Biochemist: The target is a glutathione peroxidase from Rhabditida.

Target sequence: MSQSFYEFKVKDANGKDVSLGEKYKGQVVIVVNVASKCGLTPVNYTQLKEILDQYKDRGLAIAAFPCNQFADQILYIKCLEQEPDCSADIEEFVKKEYSLEPDLYAKIEVNGDGADPLWKWLRKQKSKGDSVKWNFTKFLISRRGEIINRYGPTVEPKSFIADIEKALAKPSKL

Starting minibinder: GLSYKERAQLVIAEAKANAKGKALDAYKFEVEKIINDFMHEAHAKREAGEMSEADRKAYKADADEMYDDLDDFRKYIEKNR

Predicted complex (target, then binder):
Amino acid sequence: MSQSFYEFKVKDANGKDVSLGEKYKGQVVIVVNVASKCGLTPVNYTQLKEILDQYKDRGLAIAAFPCNQFADQILYIKCLEQEPDCSADIEEFVKKEYSLEPDLYAKIEVNGDGADPLWKWLRKQKSKGDSVKWNFTKFLISRRGEIINRYGPTVEPKSFIADIEKALAKPSKL
Amino acid sequence: GLSYKERAQLVIAEAKANAKGKALDAYKFEVEKIINDFMHEAHAKREAGEMSEADRKAYKADADEMYDDLDDFRKYIEKNR
């Protein structure tokens, strides 16, 4: 791989292939694995909502990936059966409960041999392939599709606003 | 009594001493439940205004350790299938 975020394709909430380069070129992106019934869910979604409200017009996006590898957090039967509207039900929940509208993608695995290629790549960029440890692990992606940093589950989104602002201040080309 | 971290450590130790194969999965789920309950307690205390800065640091340190312990246990399970 030429080692860019933009070379990956993922499935959106409707099961449609999305090129991350076509979707996100020139934007700063927070990539996060998410859960609906985790003790970390309220603080993460509340703060991500505030951050998105503040920075969306300056080029910030949030790419959220449901993941069932930590405490079996996906409760919708459609996700278990890989139905196309599983992520749509999650999207409705997040919007209703937290007023947050991230770009929500299809359920993936983040660890193991079956892990999504994007998440294998993310893990290698700053942590030598170290496992995703729990829900709400975050990766910050620059306007050029390069990883800036990885933030563990206990790192609250507001704690890395300085990194977000620094990333937003840099142009997509030198 | 025992802290959440100590309980999780005991579940892992019991699993290693007494279980193998598919039986290890039940212990993994128990550790995950302990961690999730801990995080819910931390958030409840935060919402109630009952969390000092020292408390926040202690909760973060315990959570990070339990996440690492669980990750190591998952690797142990994979090696002992």

Structural biologist: Every structure and binding outcome here comes from computational prediction rather than measurement.

Biochemist: What does K33A do? Binder K33, in helix 2, has no lasting contact with the target.

Structural biologist: Predicted affinity is lower than for the starting design, which remains the incumbent. Alanine makes no steady contact either, so the interface offers no explanation.

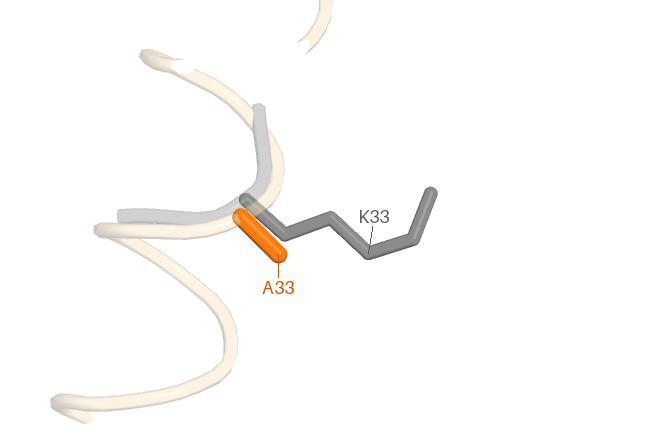
K33A, with no target residue near enough to draw; close-ups show old side chains in gray, new ones in orange and target residues in blue. These views use one predicted model apiece and draw its polar contacts as dashes; the text follows the consensus of the predictions, so the two can differ.

Biochemist: And E32M+Y67W? In helix 2, binder E32 hydrogen-bonds to the target's A71 backbone and touches A71 and W134. In helix 3, Y67 rests against target W134, P153 and T154.

Structural biologist: The pair is predicted to destabilize the complex severely, and no reliable placement emerges. A lost hydrogen bond or an oversized ring could be responsible.

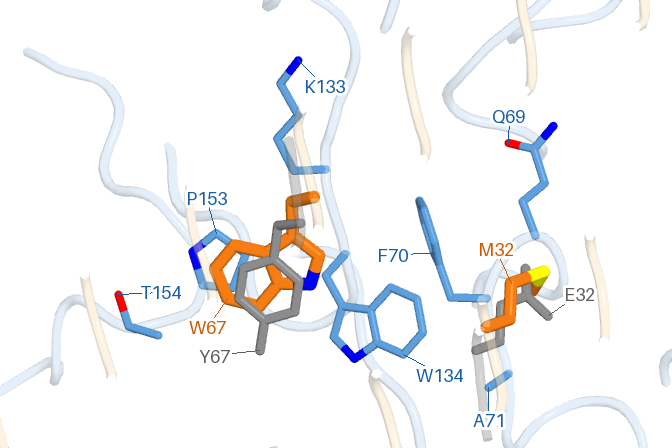
E32M+Y67W amid target F70, A71, W134, P153 and T154.

Biochemist: What about M39L+H43N, both in helix 2? Binder M39 lies against target G39 and L40, while H43 only grazes that glycine.

Structural biologist: This mutant is predicted to bind more tightly and becomes the incumbent. Leucine keeps methionine's partners and adds target W134, and asparagine meets target P42, although binder K60 loses a hydrogen bond to target T154. Closer nonpolar packing may account for the gain, but neither change is isolated.

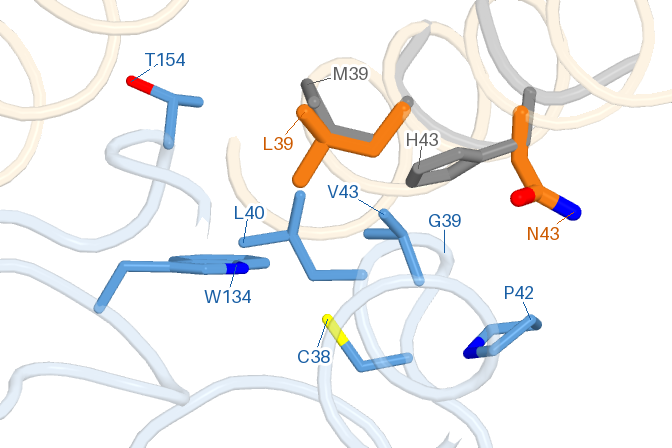
M39L+H43N beside target G39, L40, P42 and W134.

Biochemist: How does N36D fare? Binder N36, in helix 2, hydrogen-bonds to the backbone of target G39.

Structural biologist: The modelled interaction gets much weaker. Aspartate bonds to target Q73 instead. It has asparagine's shape but a charge and no side-chain hydrogen donor, which probably suits that stretch of backbone poorly.

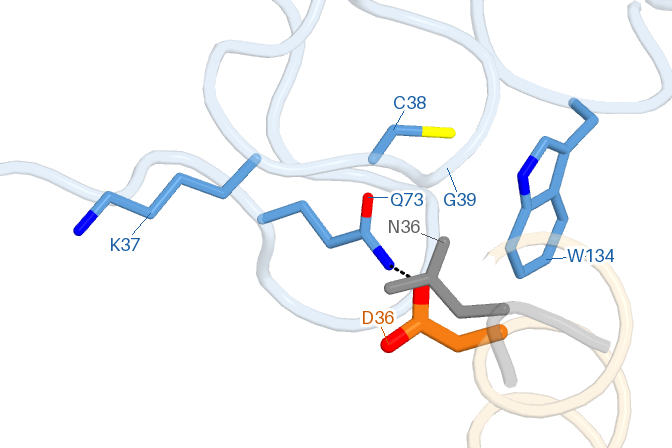
N36D near target C38, G39 and Q73.

Biochemist: Take R74L+K75R, in helix 3. Binder R74 touches target F70 and hydrogen-bonds to the V132 backbone; K75 just brushes target D130 and S131.

Structural biologist: Predicted affinity is far lower. The binder shifts, leaving its L74 against target W134 and its R75 skimming target T154. Arginine's reach and backbone bond may help set the orientation, though the two changes can't be separated.

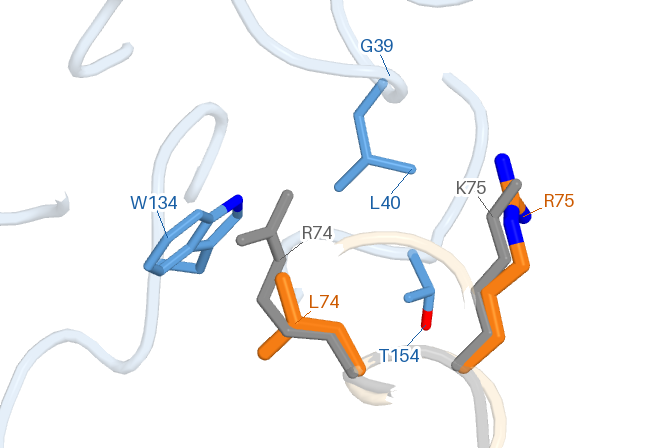
R74L+K75R near target L40, W134 and T154, with the old binder superimposed on the new pose.

Biochemist: And A63V? That helix 3 alanine makes only glancing contact with target T154.

Structural biologist: It is predicted to bind much more weakly. Valine presses against T154, and binder K60 regains its bond to that threonine, so the contacts don't explain the loss. Valine's branching may sit poorly in the helix.

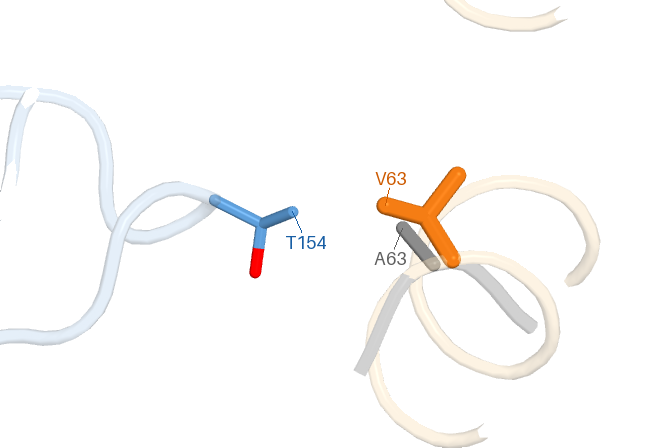
A63V next to target T154.

Biochemist: What happens with D68E+D71W? Both helix 3 aspartates form salt bridges with target K133. Binder D71 also lies along that lysine, hydrogen-bonds to target S131 and sits near the like-charged D130.

Structural biologist: They are predicted to destabilize the complex greatly, leaving its arrangement uncertain. Tryptophan cannot form a salt bridge, and the longer glutamate may misplace the remaining charge.

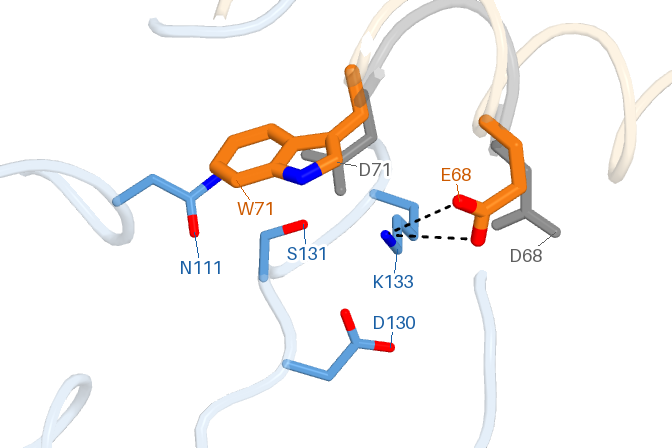
D68E+D71W by target D130, S131 and K133.

Biochemist: How about E32W+R46S? Binder E32 holds target A71 and W134, while R46, in helix 2, touches target V43 and pairs with E156.

Structural biologist: The modelled interaction gets far weaker, with no dependable binding geometry. Giving up a backbone hydrogen bond and a salt bridge together may be too costly.

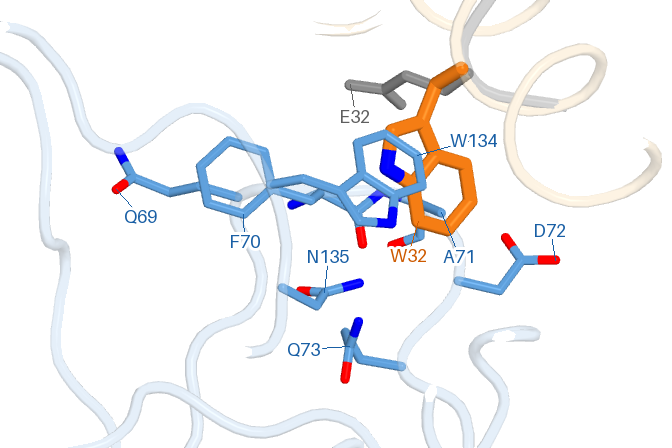
E32W near target F70, A71 and W134, with the mutant overlaid on the earlier pose.

Biochemist: Suppose it's E32W+K60V instead. Binder K60, in helix 3, now only skims target T154 and V155.

Structural biologist: Predicted affinity is lower than the incumbent's. Tryptophan spreads over target F70, A71, I74 and W134, and valine meets T154. Binder R74 leaves target F70 and bonds to S131. So tryptophan can fit, but its added surface may not repay glutamate's lost hydrogen bond.

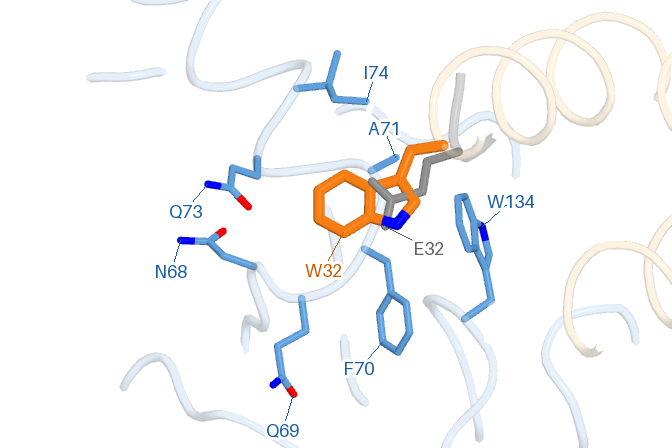
E32W among target F70, A71, I74 and W134.

Biochemist: What of E32N+L39I? Binder E32 has its bond to target A71, and L39 nestles against target G39, L40 and W134.

Structural biologist: Here the binder is predicted to bind far more weakly, and its position can't be trusted. Asparagine may be too short for that bond, or isoleucine may branch too near the backbone to fit.

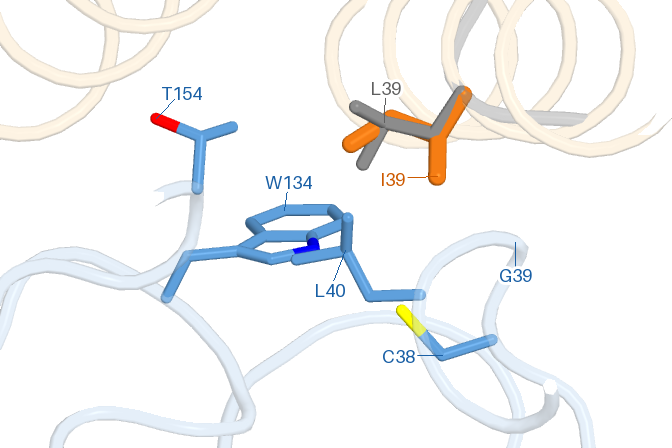
L39I by target G39, L40 and W134, with the mutant overlaid on the earlier pose.

Biochemist: And N43L alone? Binder N43 rests on target P42.

Structural biologist: That single change is predicted to destabilize the complex badly, and no credible docking results. Leucine would seem a natural partner for proline, and the contacts leave the loss unexplained.

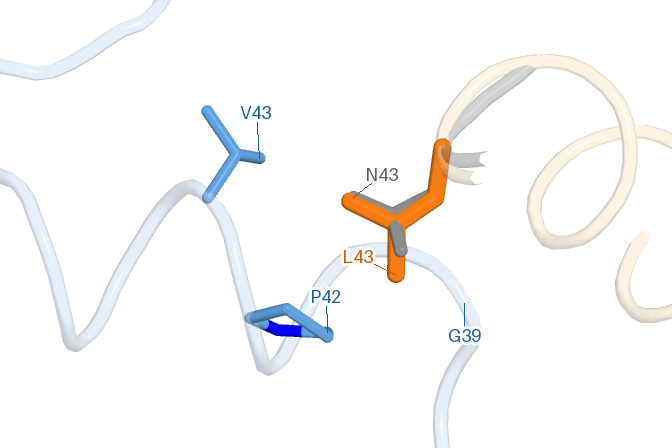
N43L near target P42 and V43, with the mutant overlaid on the earlier pose.

Biochemist: Consider N36L+D71T. Binder N36 bonds to the target's G39 backbone, and D71 engages target S131 and K133.

Structural biologist: Predicted affinity is much lower, and the binder finds no convincing placement. Leucine's side chain cannot hydrogen-bond and threonine has no charge, so polar anchors on both helices are probably lost.

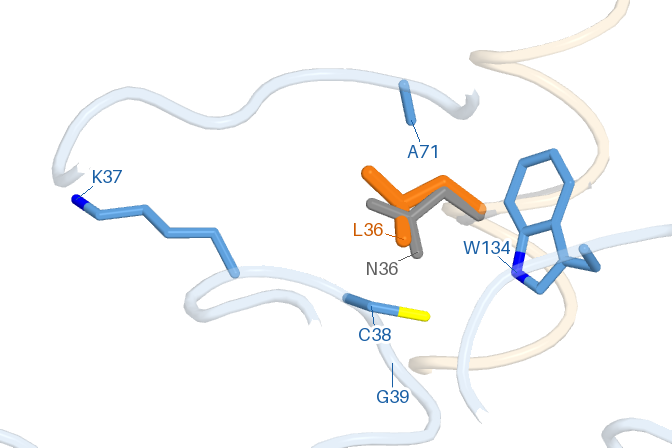
N36L near target C38, G39 and A71, with the mutant overlaid on the earlier pose.

Biochemist: What does N36D+N43R give? Those binder asparagines contact the target's G39 backbone and P42, respectively.

Structural biologist: A much weaker modelled interaction. Aspartate again turns to target Q73, arginine stays on P42, and binder L39 loses touch with target G39. Since N36D alone does similar damage, it is probably enough to explain this.

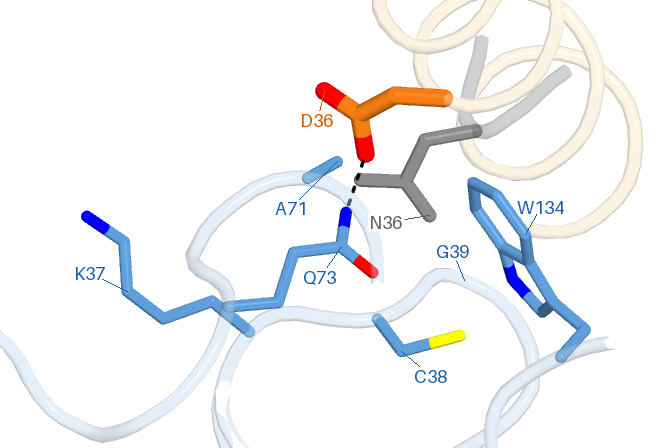
N36D beside target G39, A71 and Q73.

Biochemist: And E53A+K60N, in helix 3? Binder E53 has no persistent target partner, and K60 grazes target T154 and V155.

Structural biologist: These are predicted to stabilize the complex, giving a new incumbent. Alanine stays clear of the target, while asparagine settles against T154. A shorter side chain may fit there more neatly, but E53A could also contribute.

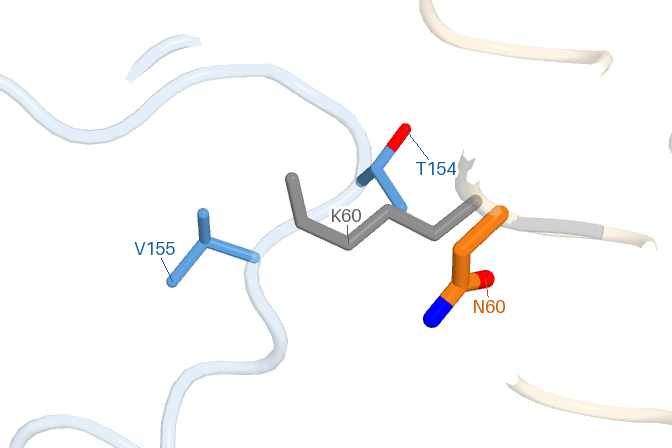
K60N by target T154 and V155.

Biochemist: How does N43R+D64E compare? Binder N43 touches target P42, and D64, in helix 3, leans on target T154 and hydrogen-bonds to it.

Structural biologist: It is predicted to bind more weakly. Both replacements keep the same contacts, so the cause is unclear. Longer side chains may lose more freedom in making them.

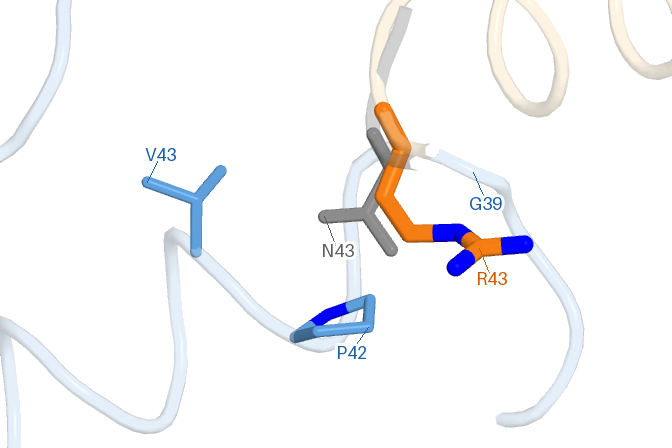
N43R near target G39, P42 and V43.

Biochemist: What about N43W+D68S? That takes in binder N43, on target P42, and D68, salt-bridged to target K133.

Structural biologist: Predicted affinity is essentially unchanged, and the incumbent stays. Tryptophan covers target P42 and V43, binder R46 loses contact with that valine, and serine has no steady partner. The larger ring may offset the missing bridge, or neither may matter much.

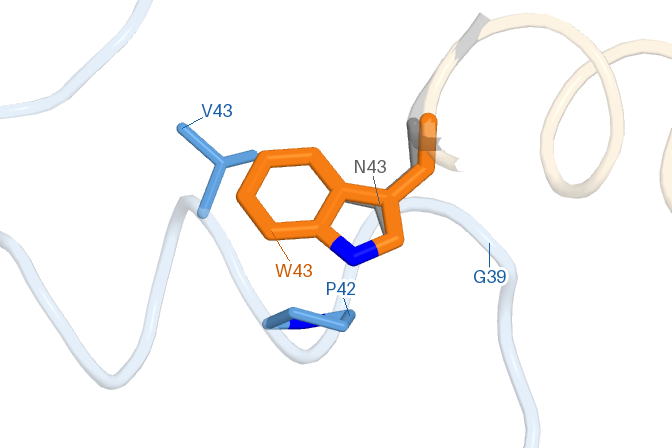
N43W alongside target G39, P42 and V43.

Biochemist: And Y67M? In the incumbent, binder Y67 lies against target W134 and P153.

Structural biologist: The modelled interaction gets stronger, so this change is carried forward. Methionine keeps both partners. Its slim, flexible side chain probably fits against these nonpolar rings more easily than a rigid aromatic does.

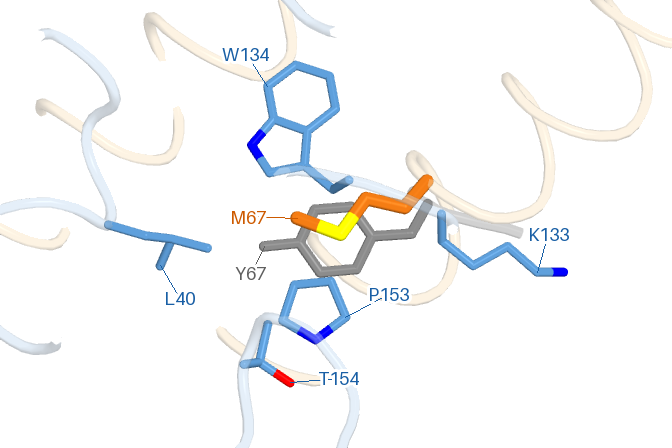
Y67M near target L40, W134 and P153.

Biochemist: What comes of N36I+D64Y? Binder N36 bonds to the target's G39 backbone and now touches A71 too; D64 contacts and bonds to target T154.

Structural biologist: The mutant is predicted to bind far more weakly. Isoleucine meets target A71 and D72, and tyrosine meets K133 and P153, with neither hydrogen bond retained. Binder M67 gains target T154, but E32 loses its backbone bond and its hold on target F70 and W134, and binder K75 nears the like-charged K133. Greasy contacts seem a poor trade for those polar anchors.

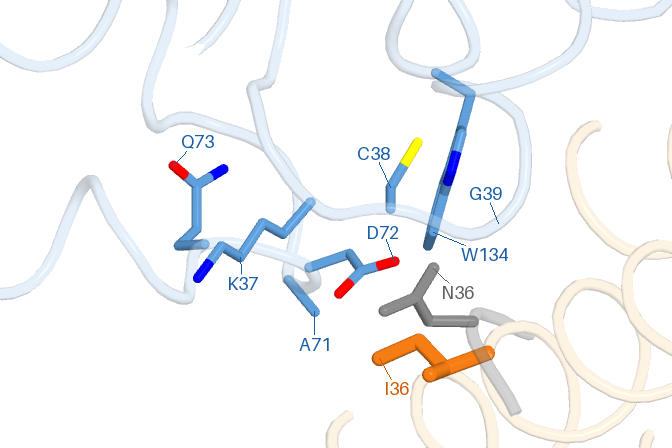
N36I beside target G39, A71 and D72.

Biochemist: Which design comes out best overall?

Structural biologist: The one carrying M39L+H43N+E53A+K60N+Y67M. Its predicted affinity is far higher than the starting design's, and its interface is modelled with confidence.

Final sequence: GLSYKERAQLVIAEAKANAKGKALDAYKFEVEKIINDFLHEANAKREAGEMSAADRKAYNADADEMMDDLDDFRKYIEKNR

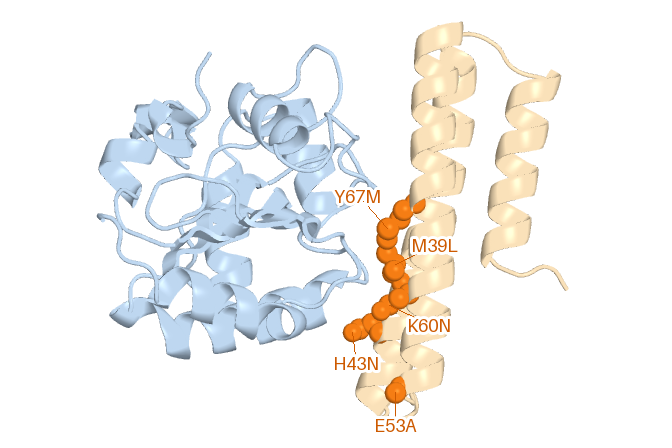
The whole final complex, with the target in pale blue, the binder in pale orange and side chains that differ from the start as orange spheres.

Biochemist: So what does this target want from a binder?

Structural biologist: The predictions favor aliphatic side chains around target W134, supplied by binder I35, L39, M67 and L70. Methionine over tyrosine at 67 is the only gain traced to a single change.

They also favor polar anchors around that patch. Binder E32 and N36 bond to the target's backbone at A71 and G39, and binder H40 to that of K37. Binder D64 bonds to target T154, D71 engages target S131 and K133, and R74 lies on target F70. Of these, only N36 is changed alone. Binder D68's salt bridge looks more negotiable, at least alongside N43W. At the edges, asparagines at binder positions 43 and 60 suit target P42 and T154, though each arrives with another change.

The predictions argue against aspartate at binder position 36, leucine at 43, valine at 63 and alanine at 33, and more tentatively against trading polar anchors for hydrophobic bulk. Additional contacts alone are no assurance of tighter predicted binding.